# Side-chain swaps in a nanobody against RimM

The target is ribosome maturation factor RimM from an unclassified Helicobacter.

Target sequence: MLLVLRLGASVGVKGLMRFTLISDFPEFLKVGRVLYSKTLKSFEIAYISLEKSHIGFKDVNSLESAKLLTNTELFASEDESKKELLLKEDEYFYDDVVGLSVIEDSKVLGKVVDIQRINTTDYLHVKTPEGKIFLLPYIDRFVLKIDLESKSLFSIDALYLLP

Starting nanobody, numbered sequentially rather than by an antibody scheme: DVQLVESGGGSVQAGGSLRLSCAASGKTSSLYSMGWFRQAPGKEREGVAAGSRRSGSTYYADSVKGRFTVSLDNAENTVYLQMNSLKPEDTALYYCAASRYISKRRDVFENFDYWGQGTQVTVSS

Predicted starting complex, target first:
Amino acid sequence: MLLVLRLGASVGVKGLMRFTLISDFPEFLKVGRVLYSKTLKSFEIAYISLEKSHIGFKDVNSLESAKLLTNTELFASEDESKKELLLKEDEYFYDDVVGLSVIEDSKVLGKVVDIQRINTTDYLHVKTPEGKIFLLPYIDRFVLKIDLESKSLFSIDALYLLP
Amino acid sequence: DVQLVESGGGSVQAGGSLRLSCAASGKTSSLYSMGWFRQAPGKEREGVAAGSRRSGSTYYADSVKGRFTVSLDNAENTVYLQMNSLKPEDTALYYCAASRYISKRRDVFENFDYWGQGTQVTVSS
């Protein structure tokens, strides 16, 4: 369990509360996310404003119920936190991926020239230095990471996809 | 930036048909996919149908397969939703959406970053 926030004073009469963010990843806090107390009581986020540092929970709808939660520390599941962070790290704009150099074991396999979704998988069209094109599925099986600063995509086992 | 404008919403009796249109304008060359979402009162927004601009592949929520058809006209930067055999449970605010993102995940209804204002579809019994 990862500590995410500490609840503060109630705000208004409808159960909103201030909070202090402790997590380095505020984007994890979304409506529908479930947080847990030290006693494993669950709290589902019904309202969140990072700008105002205000939060509200399902079934916490009164000043009286909100006041009972002051100074409560809330935690997130480690598995849900890791899954959410990994999903965000693997999302890129189409325009930022076209033009990347595909590199495997320090060898340049080619450049991404287009991307097309076939069924539910995005396929990178990679043009080799010899001018041939192969398809590289954008999945963990073949893509280790993208580094936009070096304009590189690092692949795994893509040698078997070469024409 | 990209702007999306929906049209074609309205009221229809169950069993009827409607065709929604969404025109994209602005920096449309950055768009990878376009699609349709809907939200009924008191429910979460859900994906309905989507298409890839690059391959013409189309995808549907299970609840609309066989009844709804999404199509894309890339030359006009427009996406359509043909809705046939409409049911009262199809009543919702329908949103056009577009995405610049690619993803390793298989959920084709995630990571849409441009949204229209919505058009109401009402299906009476």

All structures and binding outcomes here are computed predictions, not experimental measurements.

## Step 1: serine 55 to glutamine

In the binder's CDR2, Ser55 rests against target Gln116 and hydrogen-bonds to the backbone of target Arg117. The swap to glutamine scores above the starting design and becomes the running best. Gln55 keeps the packing but loses the hydrogen bond, so the contacts do not explain the gain.

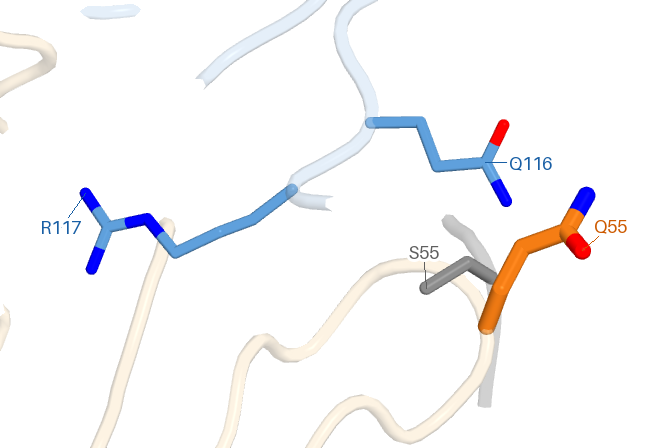
Serine 55 (gray) to glutamine (orange), with target Gln116 and Arg117 in blue. In every panel, a dashed line is a polar contact in that particular model; a bond that most other predictions lack is treated as absent in the text.

## Step 2: aspartate 113 to tryptophan

Asp113, in the binder's CDR3, only grazes target Phe93. With tryptophan here, predicted binding is greatly reduced, and the swap is dropped. The indole reaches target Leu2, Phe25, Ser81 and Leu85, while binder Tyr59, Tyr101 and Arg105 lose contacts. Engaging this new patch may pull the binder out of position.

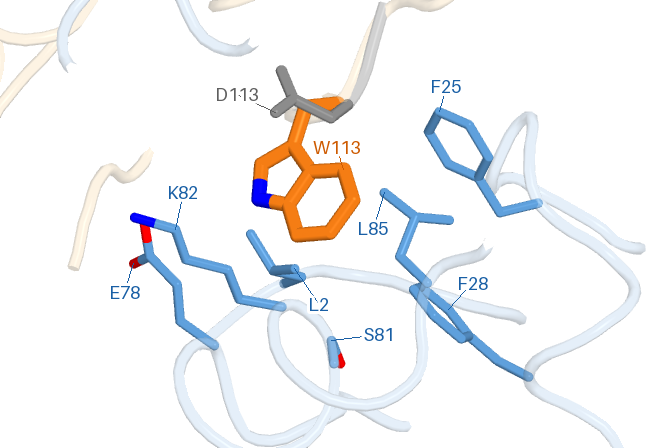
Aspartate 113 to tryptophan near target Leu2, Phe25, Ser81 and Leu85, with the old binder overlaid on the new pose.

## Step 3: arginine 106 to glutamine

The binder's CDR3 residue Arg106 lies against target Thr120. Glutamine is predicted to stabilize the complex and is carried forward. It holds that contact and adds a hydrogen bond to target Thr121. Either the bond or the removal of a long, charged side chain could account for the gain.

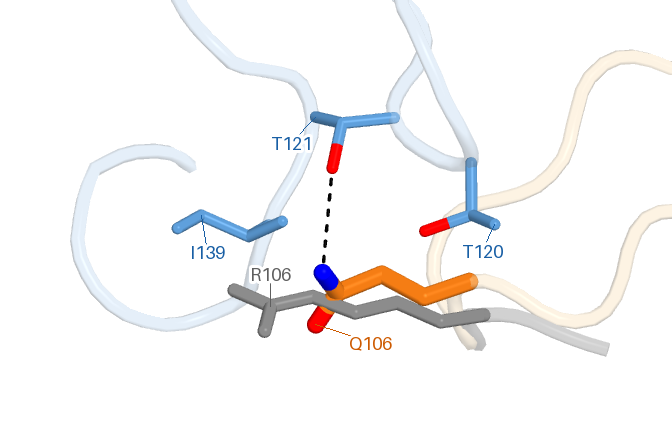
Arginine 106 to glutamine, beside target Thr120 and Thr121.

## Step 4: aspartate 113 to tryptophan, alongside Gln106

Binder Asp113, still in marginal contact with target Phe93, is swapped for tryptophan in the updated running best. The design ranks worse, and aspartate stays. This time the ring meets target Phe25 and Glu27, while binder Tyr101 loses target Glu91 and Tyr92. Again, new packing seems to come at the expense of the existing interface.

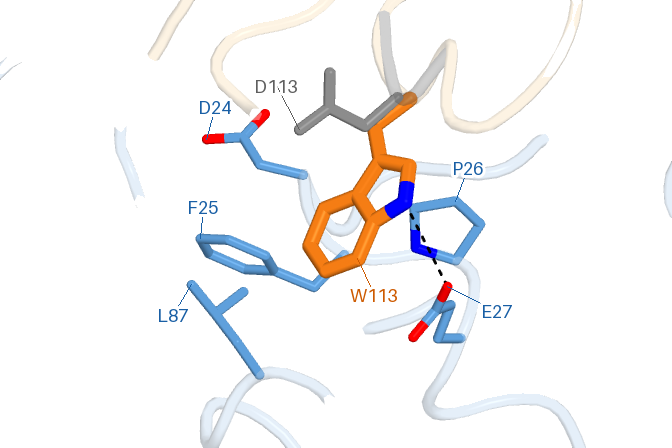
Aspartate 113 to tryptophan near target Phe25 and Glu27, with the old binder overlaid on the new pose.

## Step 5: arginine 54 to asparagine

Arg54, in the binder's CDR2, leans on target Tyr94 and forms a salt bridge with target Asp114. Predicted binding is improved with asparagine, which joins the running best.

Asn54 hydrogen-bonds to target Asp114 and the backbone of target Ile115, and its own backbone bonds to target Gln116. Binder Arg53 takes over the packing against target Tyr94. A short amide probably fits this target strand closely enough to outweigh the lost salt bridge.

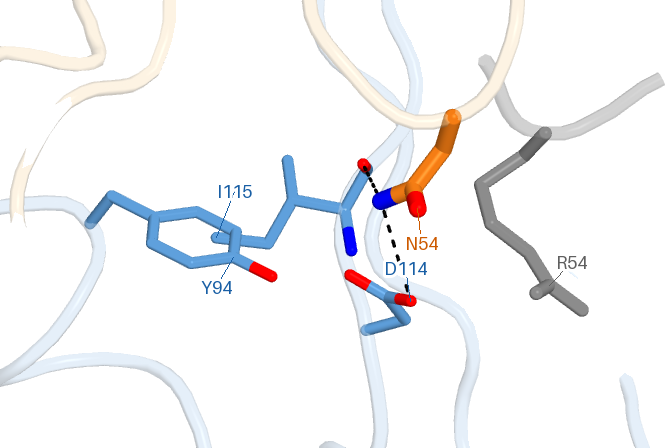
Arginine 54 to asparagine, with target Tyr94, Asp114 and Ile115.

## Step 6: tyrosine 101 to isoleucine

In the binder's CDR3, Tyr101 sits against target Glu91 and Phe93. Isoleucine scores above the running best and is kept. It touches both residues and adds target Leu87, while neighboring binder Ile102 shifts its packing from target Tyr94 to Tyr92. A compact, branched side chain appears to suit this largely nonpolar patch better than a phenol ring.

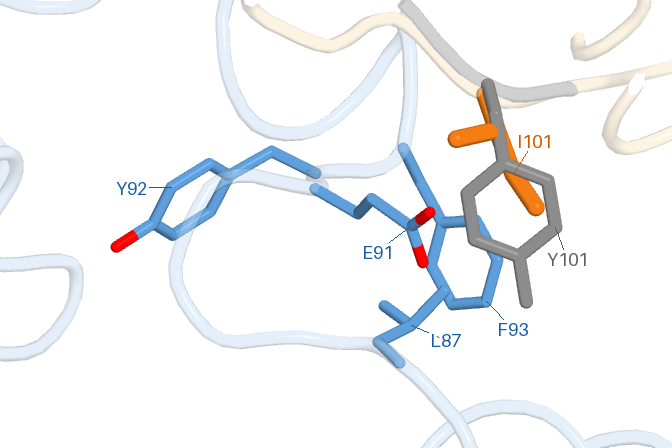
Tyrosine 101 to isoleucine near target Leu87, Glu91 and Phe93, with the old binder overlaid on the new pose.

## Step 7: serine 57 to lysine

Binder Ser57, in CDR2, pairs backbone to backbone with target Arg117. It also touches target Asn119 and hydrogen-bonds to that residue's backbone. Lysine is predicted to destabilize the complex severely and is discarded. Only a faint contact with target Arg117 survives, and binder Tyr59 loses its packing on target Asn119. The close backbone approach probably requires a small residue.

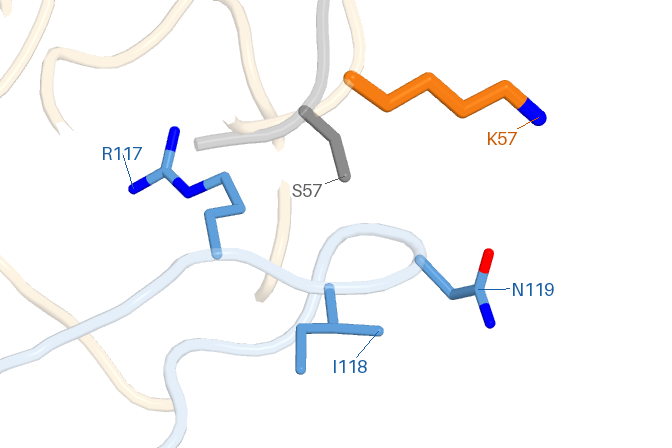
Serine 57 to lysine, beside target Arg117, Ile118 and Asn119.

## Step 8: lysine 104 to glycine

The binder's CDR3 lays Lys104 against target Asp90, Tyr138, Ile139 and Val143, where it forms a salt bridge with Asp140 and a hydrogen bond to the Val143 backbone. Glycine ranks worse, so lysine remains. Gly104 merely brushes target Asp90 and Tyr138, and the loss of both packing and polar anchoring is the likely cause.

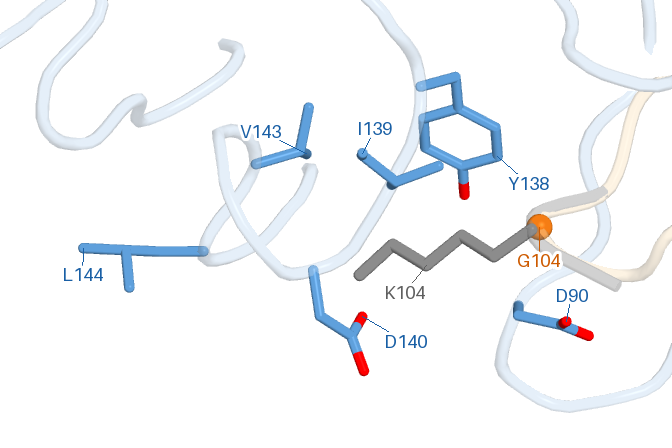
Lysine 104 to glycine, with target Asp90, Tyr138, Asp140 and Val143.

## Step 9: isoleucine 101 to leucine

Binder Ile101 contacts target Leu87, Glu91 and Phe93. Its isomer leucine scores below the running best and is set aside. The contact with target Glu91 disappears, as does that between binder Val108 and target Thr120. Since the two side chains are similarly hydrophobic, the position of the branch seems to matter.

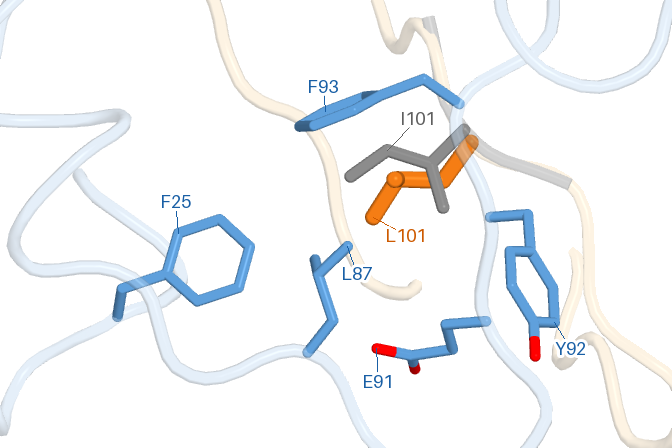
Isoleucine 101 to leucine near target Leu87, Glu91 and Phe93, with the old binder overlaid on the new pose.

## Step 10: isoleucine 102 to histidine

Ile102, in the binder's CDR3, nestles among target Tyr92, Val97, Ile115, Asp122 and Tyr138, with a backbone hydrogen bond to Tyr92. Predicted binding is sharply reduced with histidine, and isoleucine is retained.

His102 keeps most of these neighbors and even hydrogen-bonds to target Asp122, but binder Asn54 and Lys104 lose their bonds to the target backbone. A flat, polar ring likely fits this mostly hydrophobic pocket poorly and unsettles the surrounding contacts.

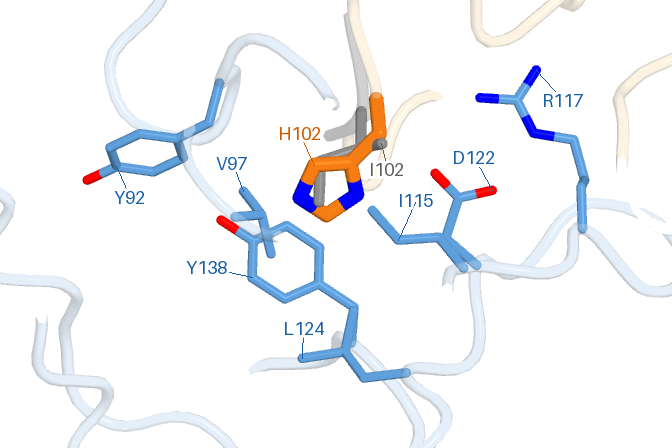
Isoleucine 102 to histidine, among target Tyr92, Val97, Ile115, Asp122 and Tyr138.

## Step 11: glutamine 106 to glycine

In the running best, binder Gln106 touches target Thr120 but no longer bonds to Thr121. Glycine leaves predicted binding essentially unchanged, and glutamine stays. Gly106 hardly reaches target Thr120, which suggests that the gain in step 3 owes more to removing arginine than to adding glutamine.

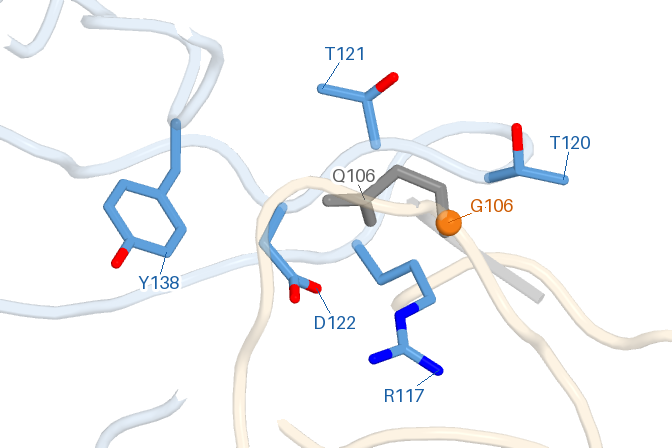
Glutamine 106 to glycine, near target Thr120 and Thr121.

## Step 12: asparagine 54 to phenylalanine

Binder Asn54 makes hydrogen bonds with target Asp114, Ile115 and Gln116. Phenylalanine is predicted to destabilize the complex and is not adopted. It only skims those residues, and binder Arg53 loses a hydrogen bond to target Tyr94. As in step 5, the site seems to favor a compact polar group over bulk.

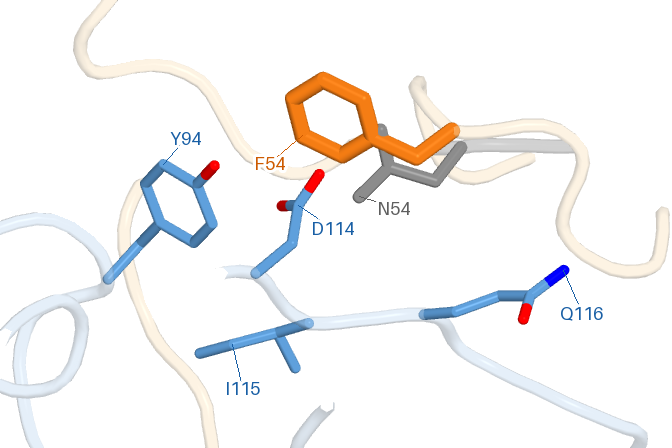
Asparagine 54 to phenylalanine, with target Tyr94, Asp114, Ile115 and Gln116.

## Step 13: arginine 100 to isoleucine

Binder Arg100, in CDR3, rests on target Phe93 and pairs its backbone with that of target Tyr94, but lies near the like charge of target Lys83. Isoleucine ranks worse, leaving arginine in place. Ile100 preserves both contacts and removes the apparent repulsion, so the contacts leave this result unexplained.

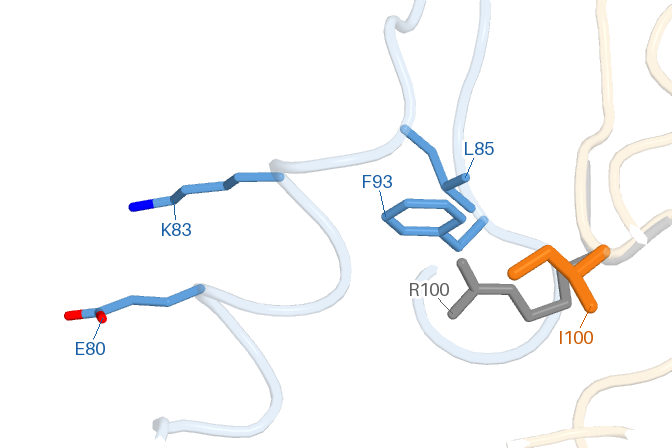
Arginine 100 to isoleucine, near target Glu80, Lys83 and Phe93.

## Step 14: leucine 31 to serine

Leu31, in the binder's CDR1, makes only glancing contact with target Tyr94. Serine scores far below the running best and is rejected. Ser31 has no stable partner on the target, and binder Asn54 and Ser57 lose hydrogen bonds to target Ile115, Gln116 and Arg117. Leucine may act indirectly, supporting CDR2 against that strand.

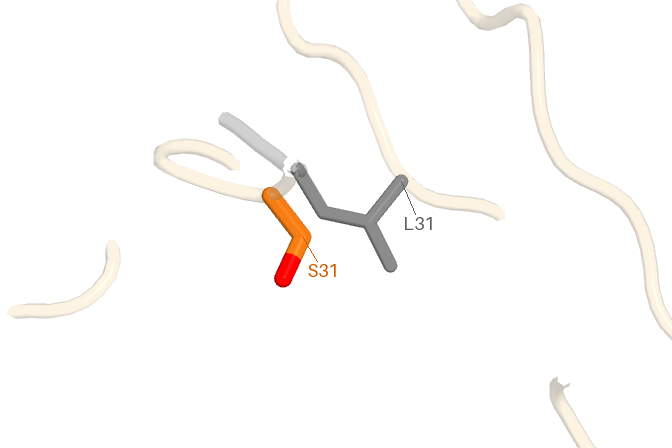
Leucine 31 to serine, with no target residue near enough to be drawn.

## Step 15: tyrosine 59 to valine

The binder's CDR2 residue Tyr59 lies across target Arg117, Asn119 and Thr120, hydrogen-bonding to the backbone of the latter two. Valine ranks about level with it, and the running best stands. Val59 scarcely touches target Asn119, while binder Val108 gains contact with target Arg117. That may compensate, or the tyrosine may contribute less than its contacts suggest.

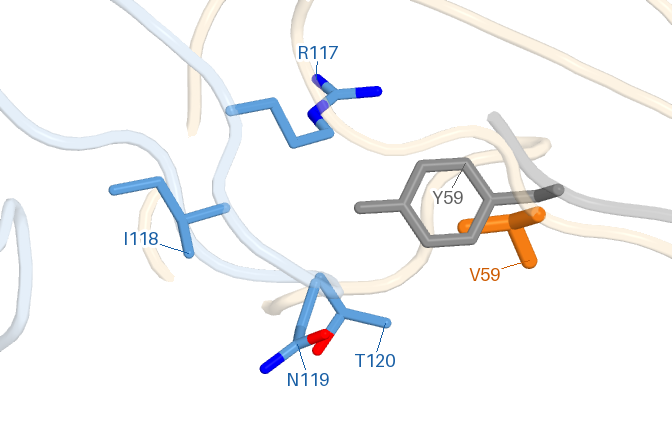
Tyrosine 59 to valine, beside target Arg117, Asn119 and Thr120.

## Step 16: lysine 104 to isoleucine

Binder Lys104 runs past target Asp90, Tyr138 and Ile139 to bond with Asp140 and the Val143 backbone. Isoleucine ranks far worse and is dropped. It retains much of the packing but neither polar bond. The penalty exceeds that of glycine, perhaps because isoleucine also crowds acidic residues without offering a countercharge.

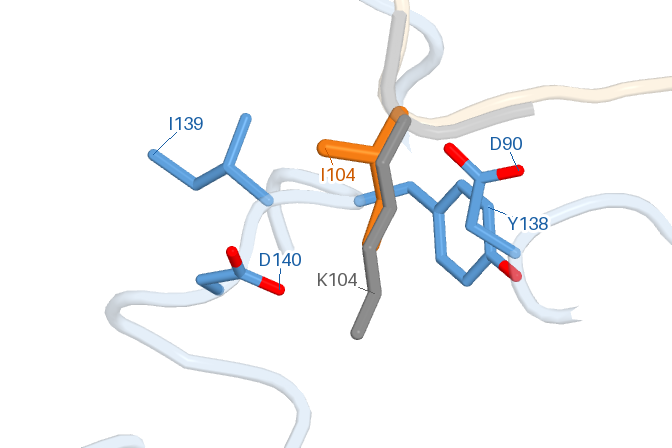
Lysine 104 to isoleucine near target Asp90, Tyr138, Ile139 and Asp140, with the old binder overlaid on the new pose.

## Step 17: lysine 27 to serine

Lys27, in the binder's CDR1, lightly brushes target Gly32 and Asp95. Predicted binding is about unchanged with serine, and the swap is not carried forward. Ser27 makes no lasting target contact, so this position is probably peripheral.

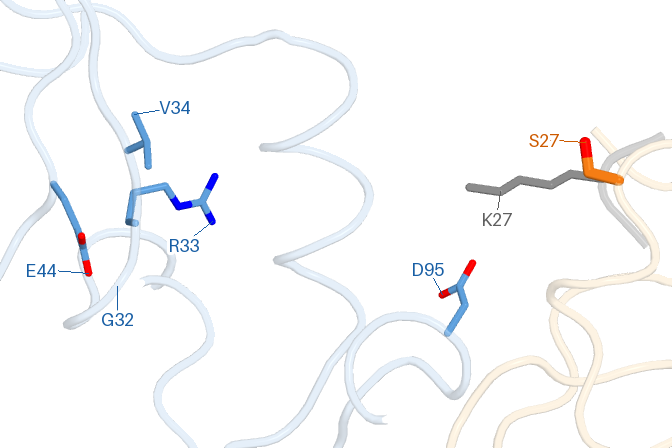
Lysine 27 to serine, near target Gly32 and Asp95.

## The resulting design

The best design overall combines serine 55 to glutamine, arginine 106 to glutamine, arginine 54 to asparagine and tyrosine 101 to isoleucine. It scores far above the start, and its interface is predicted with confidence.

Final sequence: DVQLVESGGGSVQAGGSLRLSCAASGKTSSLYSMGWFRQAPGKEREGVAAGSRNQGSTYYADSVKGRFTVSLDNAENTVYLQMNSLKPEDTALYYCAASRIISKRQDVFENFDYWGQGTQVTVSS

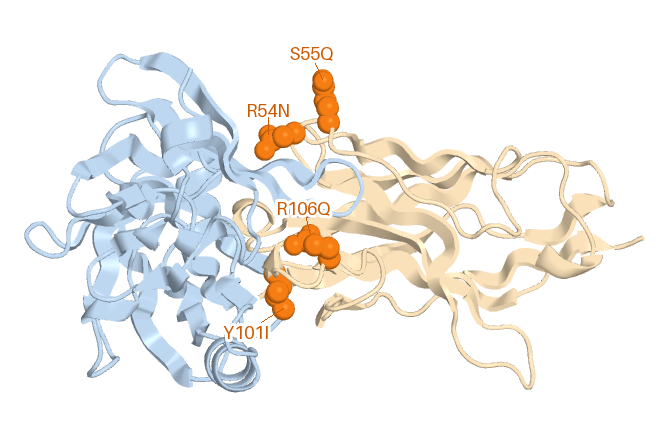
The final complex, with the target in pale blue, the binder in pale orange and the changed side chains as orange spheres.

## What RimM wants from a binder

In the binder's CDR3, the predictions favor isoleucine at 101 against target Leu87, Glu91 and Phe93, isoleucine at 102 in the mostly hydrophobic pocket, and lysine at 104 reaching target Asp140. In CDR2, they favor small polar residues, Asn54 and Ser57, that hydrogen-bond along the target from Asp114 to Asn119. Binder Leu31, Gln55 and Arg100 are also preferred, although their direct contacts do not show why.

Binder positions 27, 59 and 106 tolerate the smaller residues tried. The predictions disfavor bulk at 54 or 57, a polar ring at 102, loss of the lysine at 104, arginine at 106, and a tryptophan at 113 that gains new surface while disturbing established contacts.